Researcher: The target is the large ribosomal subunit protein eL31 from Thermocladium.

Target sequence: MSEQQEKKTVNEITMNVNLRRTREVSRTKRTPYAIRMLKSLASRHLHVDADKVGISQSLNEAVWSRGIQKPPRKIKVKLIKYEDGSALIDLAAEQ

Starting nanobody, numbered sequentially: QVQLQESGGGLVQPGGSLRLSCAASGTTFSTGGMGWYRQAPGKERELVASISSVGSTYYAESVEGRFTISRDNVKNTLYLQMNSLKPEDTAMYYCRDYNYDSWGQGTQVTVSS

Predicted complex (target, then binder):
Amino acid sequence: MSEQQEKKTVNEITMNVNLRRTREVSRTKRTPYAIRMLKSLASRHLHVDADKVGISQSLNEAVWSRGIQKPPRKIKVKLIKYEDGSALIDLAAEQ
Amino acid sequence: QVQLQESGGGLVQPGGSLRLSCAASGTTFSTGGMGWYRQAPGKERELVASISSVGSTYYAESVEGRFTISRDNVKNTLYLQMNSLKPEDTAMYYCRDYNYDSWGQGTQVTVSS
Repeated sequence: MSEQQEKKTVNEITMNVNLRRTREVSRTKRTPYAIRMLKSLASRHLHVDADKVGISQSLNEAVWSRGIQKPPRKIKVKLIKYEDGSALIDLAAEQ
Repeated sequence: QVQLQESGGGLVQPGGSLRLSCAASGTTFSTGGMGWYRQAPGKERELVASISSVGSTYYAESVEGRFTISRDNVKNTLYLQMNSLKPEDTAMYYCRDYNYDSWGQGTQVTVSS
């Protein structure tokens, strides 16, 4: 395997996200909807294509922690844009 | 991007068993939830089972107790063990990755005497 290359960050936004709109869809669609909401939010705030937005492992675990029917009601995230036009959404650390 | 390929479908008699596999490739591993869906002719695609990134599971009432979803994160493979199959389980079965919102091509399961 080749060495992993570190990407340069060109923009970074930390924010609290309200995920209560997931209640507007049927229970089995809620957690997937939360993921789509987060990607759409990152795409809008960072001006990147949603399909170039990744979700970190820690964020994925937090969103999925209670299963497909019970996403968190709110979550604090860090939106990171890289030099190559890709982006990552990470779980924001508590101070 | 992730590419998903289902396998393990086939023809089986009522009461029989099948194990479906879904291999993920292309990009790196999926860390999100995954699920199995099925679509019978003339019907909408429906969720059969899902498994979260932390291993919790969900099953549709029609399959609970008969089907078991599992995943192998080392092999990037999702499984569906289907026991006590009924004619009503006849459908095309699809694997889905929720992180990439990706679907496989499907594998046919036919339960008939």

Modeller: All structures and binding outcomes here are computed predictions, with no measured affinities behind them.

Researcher: The first trial is R96K. Binder R96, in CDR3, sits near the like-charged target R36. What happens?

Modeller: The variant is predicted to bind better and becomes the working design. K96 is still near R36, but binder D101 gains a salt bridge with that arginine, and binder S53 hydrogen-bonds to the backbone of target N60. The smaller lysine may give these contacts room to form.

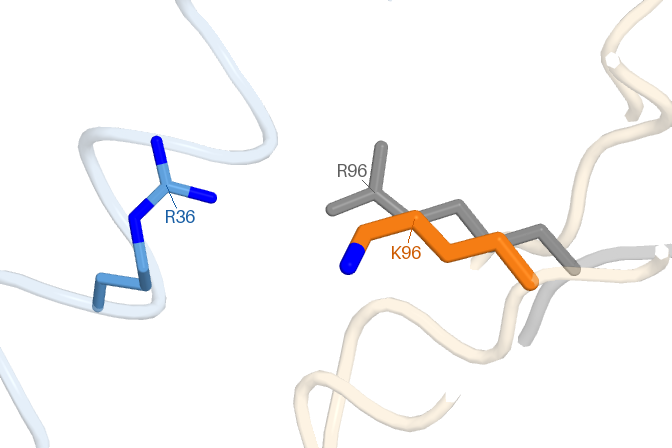
R96K beside target R36, with the old side chain gray, the new one orange and target residues blue. Only one of the repeated predictions is pictured each time, with dashes for its possible hydrogen bonds; the discussion ignores those that don't recur across predictions.

Researcher: Next is T31V+S50E. In CDR1, T31 hydrogen-bonds to target N60, while S50 in CDR2 grazes target I68.

Modeller: Predicted binding is far worse, with no reliable pose, so the pair is dropped. Valine lacks threonine's hydroxyl for hydrogen bonding, and glutamate brings charge toward a hydrophobic residue. Either could be responsible.

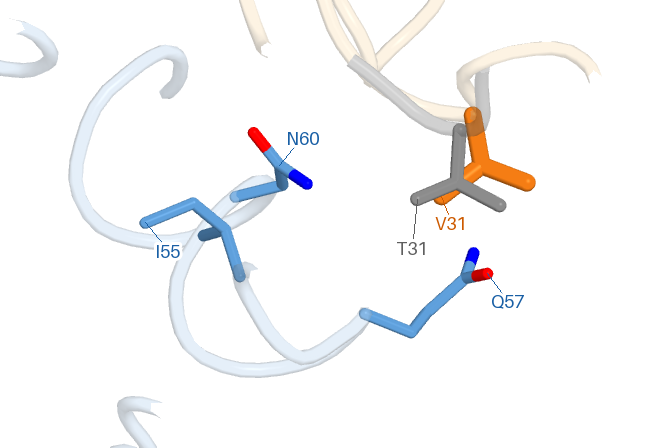
T31V overlaid on the earlier pose, with target I55, Q57 and N60.

Researcher: What about Y58N+Y98W? Y58 in CDR2 rests on target T28 and I68, and Y98 in CDR3 on target P32 and W64.

Modeller: Together they are predicted to bind much worse, and the nanobody has no dependable placement. Asparagine offers less packing surface than tyrosine, while tryptophan may be too bulky for the site. Both tyrosines stay.

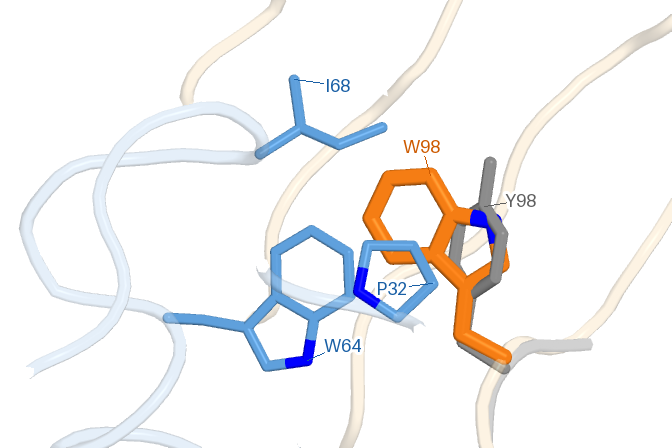
Y98W overlaid on the earlier pose, with target P32, W64 and I68.

Researcher: In S53I+N99H, CDR2's S53 touches target N60 and hydrogen-bonds to its backbone. CDR3's N99 lies against target I55, and its own backbone hydrogen-bonds to target K39.

Modeller: This variant is predicted to bind far worse and is set aside. No convincing complex emerges. Isoleucine cannot make a side-chain hydrogen bond, and histidine may fit poorly where asparagine sat, but the effects cannot be separated.

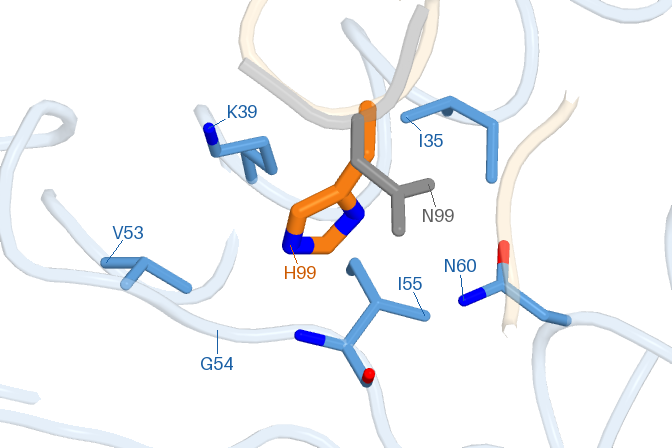
N99H overlaid on the earlier pose, with target I35, K39, V53, G54, I55 and N60.

Researcher: And F29S+N99A? F29 in CDR1 has no consistent target contact, while N99 meets target K39 and I55.

Modeller: The prediction is much worse binding, without a trustworthy pose, so neither is kept. Alanine probably gives up packing against I55. Losing the ring at binder position 29 could also disturb the shape of CDR1.

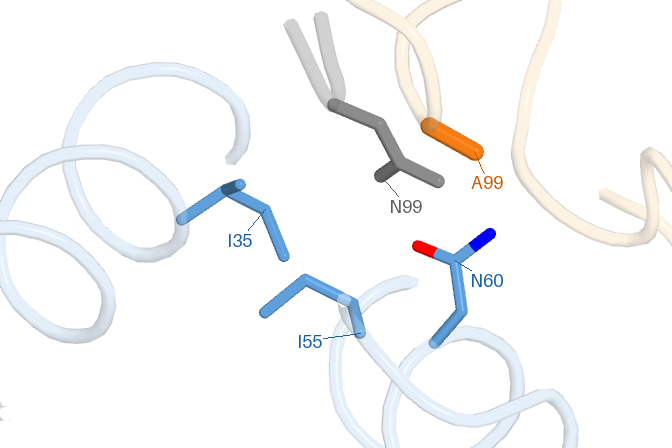
N99A with target I35, I55 and N60.

Researcher: How does N99M do alone, replacing that same asparagine next to target K39 and I55?

Modeller: It too is predicted to bind far worse, with no settled pose, and N99 stays. Methionine might seem a natural partner for isoleucine, yet hydrophobicity is apparently not enough. The site may favor asparagine's compact, polar shape.

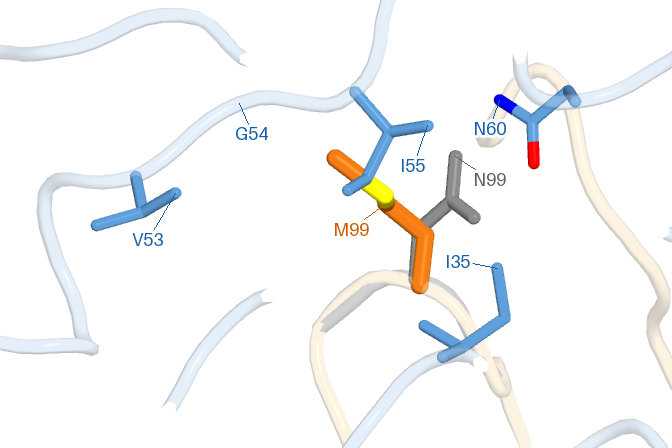
N99M overlaid on the earlier pose, with target I35, V53, G54, I55 and N60.

Researcher: Y98V changes the tyrosine lying on target P32 and W64. What follows?

Modeller: Predicted binding becomes much worse and the placement uncertain, so Y98 remains. Valine probably cannot cover the proline and tryptophan as a flat aromatic ring does. Since tryptophan also fared badly here, though with a second mutation, the particular ring may matter.

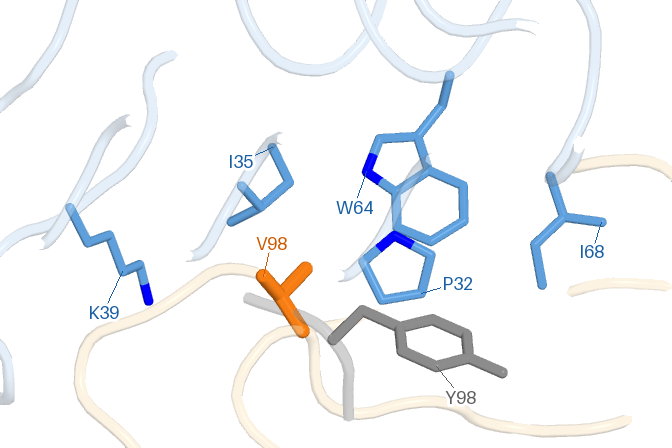
Y98V with target P32, I35, K39, W64 and I68.

Researcher: Y100F+D101G lies wholly in CDR3. Y100 just brushes target K39, and D101 packs and forms a salt bridge with target R36.

Modeller: The pair is predicted to bind far worse and is discarded. There is no credible pose to inspect. Glycine removes the charge pairing and may loosen the loop, which seems the likelier cause, although the lost tyrosine hydroxyl could contribute.

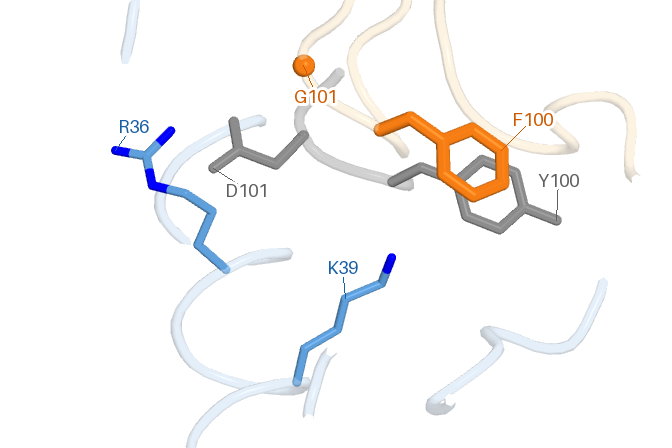
Y100F+D101G with target R36 and K39.

Researcher: Now S30L+V54Q. S30 in CDR1 has no lasting target contact, and V54 in CDR2 sits against target E61.

Modeller: This one is predicted to bind better, and both mutations join R96K in the working design. Q54 keeps the packing on E61 and adds a hydrogen bond to its backbone, while L30 makes no regular contact. Glutamine's longer, polar side chain is a plausible explanation, though it is never tried alone.

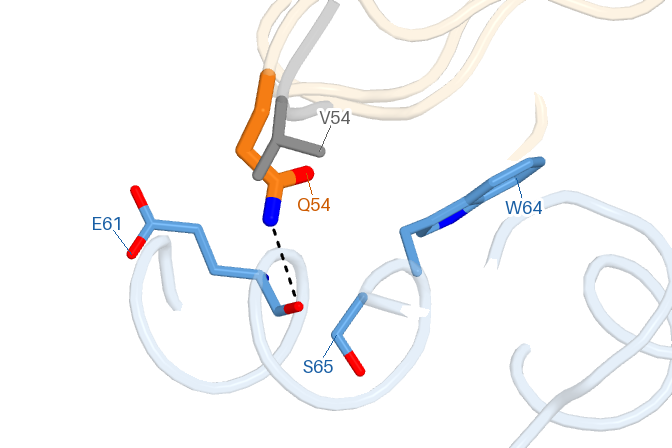
V54Q with target E61, W64 and S65.

Researcher: What of S50Y+Y58R? S50 lightly touches target I68, and Y58 covers target T28 and I68.

Modeller: Binding is predicted to be much worse, with no clear pose, and the working design stands. Tyrosine may crowd the space at binder position 50, while arginine replaces a packing ring with a flexible, charged chain.

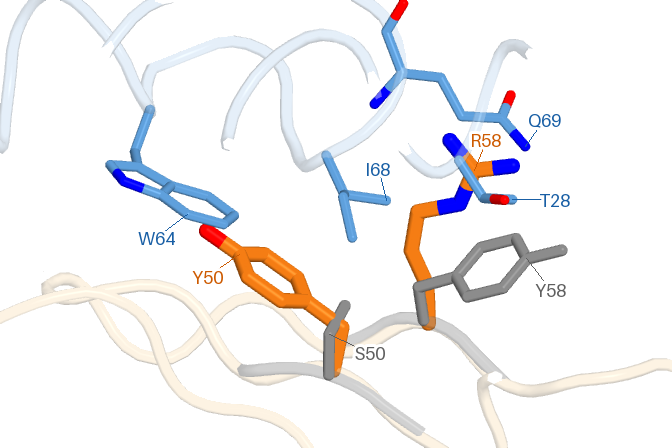
S50Y+Y58R overlaid on the earlier pose, with target T28, W64, I68 and Q69.

Researcher: Y58Q+K96Y replaces that tyrosine on target T28 and I68, along with the lysine near target R36.

Modeller: These are predicted to bind far worse and are not retained. The complex cannot be modelled reliably. Any relief from removing the like charge may be outweighed by losing Y58's packing, or by a poor fit for Y96.

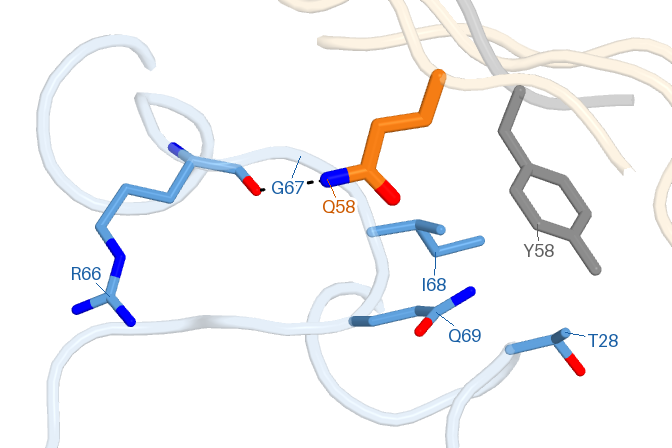
Y58Q with target T28, R66, G67, I68 and Q69.

Researcher: How about G32A+Y58R? G32 in CDR1 skims target N60, and Y58 again starts out on target T28 and I68.

Modeller: Much worse binding is predicted, with no firm placement, so both are rejected. Even a methyl group may be awkward at the glycine. Replacements of Y58 keep faring badly, which suggests its ring matters, but each comes with another mutation.

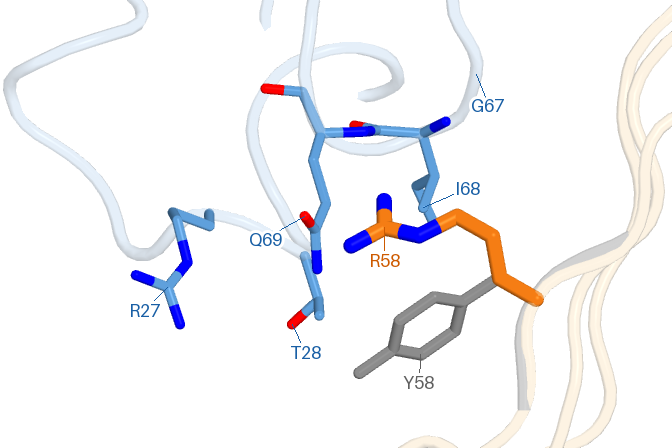
Y58R overlaid on the earlier pose, with target R27, T28, G67, I68 and Q69.

Researcher: Then S53R+D101E. S53 now only grazes target N60, E61 and W64, while D101 has its salt bridge with target R36.

Modeller: The variant is predicted to bind far better and takes over as the working design. R53 packs against N60, and E101 both packs on R36 and keeps the salt bridge. Binder K96 is no longer close to R36, and binder F29 now lies on the target's strand residues V53, G54 and S86. The longer side chains may let the nanobody seat more favorably, but neither can be credited alone.

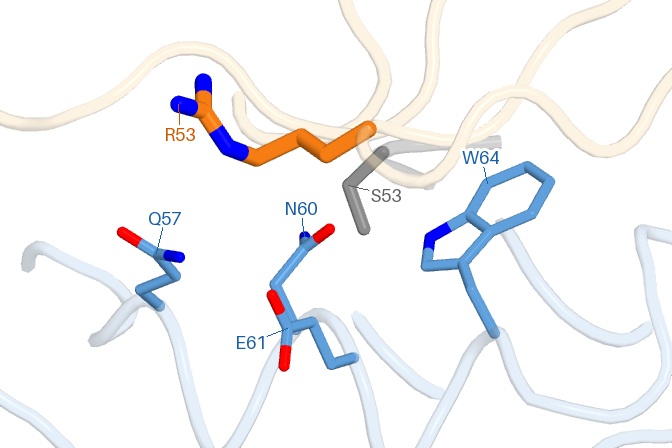
S53R with target Q57, N60, E61 and W64.

Researcher: L30H+G32R changes CDR1, where L30 now rests on target Q57 and G32 lightly touches target N60.

Modeller: It is predicted to bind much worse, yields no reliable pose, and is dropped. Histidine may pack less well than leucine. Arginine, like alanine before it, may not fit where glycine has no side chain.

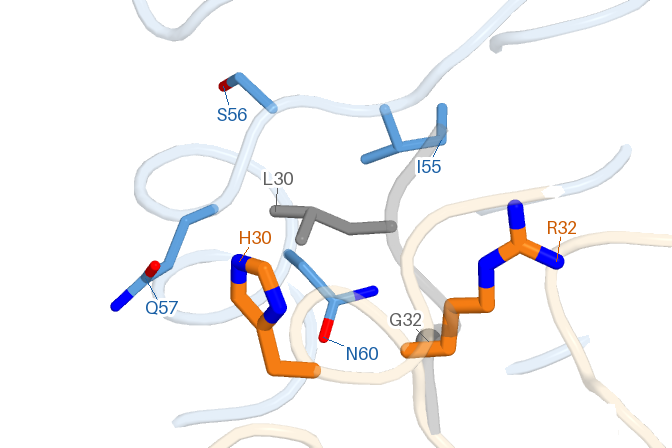
L30H+G32R overlaid on the earlier pose, with target I55, S56, Q57 and N60.

Researcher: And L30F+S50G, starting from L30 against target Q57 and S50 at the edge of target I68?

Modeller: Far worse binding is predicted, with the pose unresolved, so the working design is unchanged. A rigid ring may suit Q57 less than leucine does, and glycine may make CDR2 too flexible. The old contacts do not settle which matters.

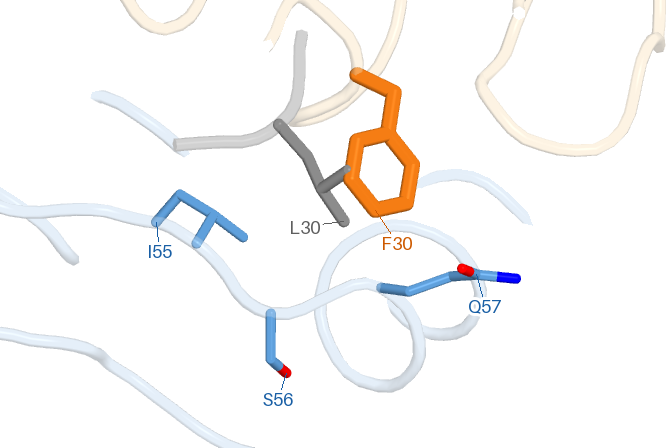
L30F overlaid on the earlier pose, with target I55, S56 and Q57.

Researcher: Consider S50R+N99S. S50 grazes target I68. N99 contacts target K39 and I55, and now hydrogen-bonds to target N60 too.

Modeller: This pair is predicted to bind much worse, has no convincing placement, and is left behind. Serine is polar but may be too short to reach both I55 and N60. Arginine could be a poor neighbor for I68.

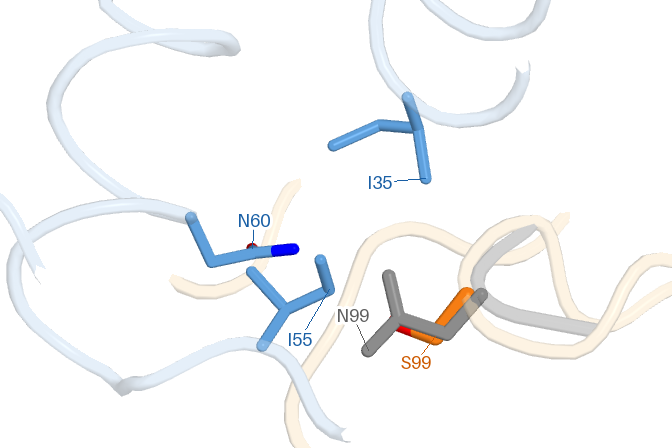
N99S overlaid on the earlier pose, with target I35, I55 and N60.

Researcher: What happens with F29E+N99Y? F29 packs on target V53, G54, S86 and L88, and N99 meets target K39, I55 and N60.

Modeller: It is predicted to bind worse and is not adopted, though it does find a shifted pose. E29 makes no stable contact, probably because charge suits that largely nonpolar patch poorly. Y99 hydrogen-bonds to the backbone of target I55 and packs on I55, Q57 and N60, so a large residue can fit here in a different arrangement.

Binder T31, S50 and R53 gain packing on target Q57, I68 and E61, respectively. However, binder L30 and Q54 lose theirs, and E101 loses its salt bridge with target R36. The losses appear to outweigh the gains.

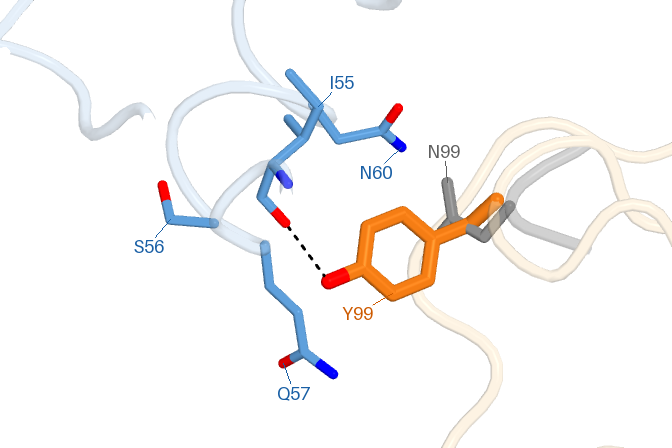
N99Y with target I55, S56, Q57 and N60, the earlier binder overlaid on the new pose.

Researcher: Which design is best overall?

Modeller: The one carrying S30L+S53R+V54Q+R96K+D101E, which is predicted to bind far better than the start and has a confidently modelled interface.

Its sequence is: QVQLQESGGGLVQPGGSLRLSCAASGTTFLTGGMGWYRQAPGKERELVASISRQGSTYYAESVEGRFTISRDNVKNTLYLQMNSLKPEDTAMYYCKDYNYESWGQGTQVTVSS

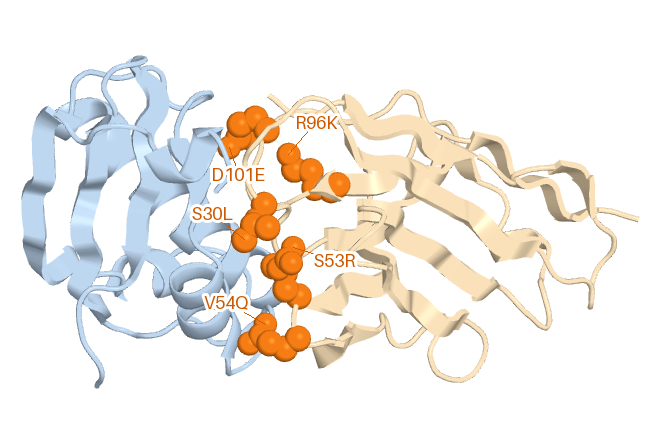
The final complex, with the target pale blue, the binder pale orange and the side chains that differ from the start as orange spheres.

Researcher: What does this target want from a binder?

Modeller: The predictions favor aromatic packing on its nonpolar surfaces: binder Y98 on target P32, W64 and I68, Y58 on target T28 and I68, and F29 on the patch around target V53 and L88. Binder L30, L47 and S52 add packing on target Q57, T28 and W64, respectively.

Around these, they favor well-placed polar groups. Binder position 99 does best as asparagine, linking target K39, I55 and N60. Target R36 suits an acid at binder position 101, with lysine preferred to arginine at 96. Long polar side chains, binder R53 and Q54, suit target N60 and E61.

The predictions argue against replacing Y98 or N99. With less certainty, since the evidence comes from paired mutations, they also discourage removing the rings at binder positions 29 and 58, losing the acid at 101, or changing G32 and S50, despite how lightly those small residues touch the target.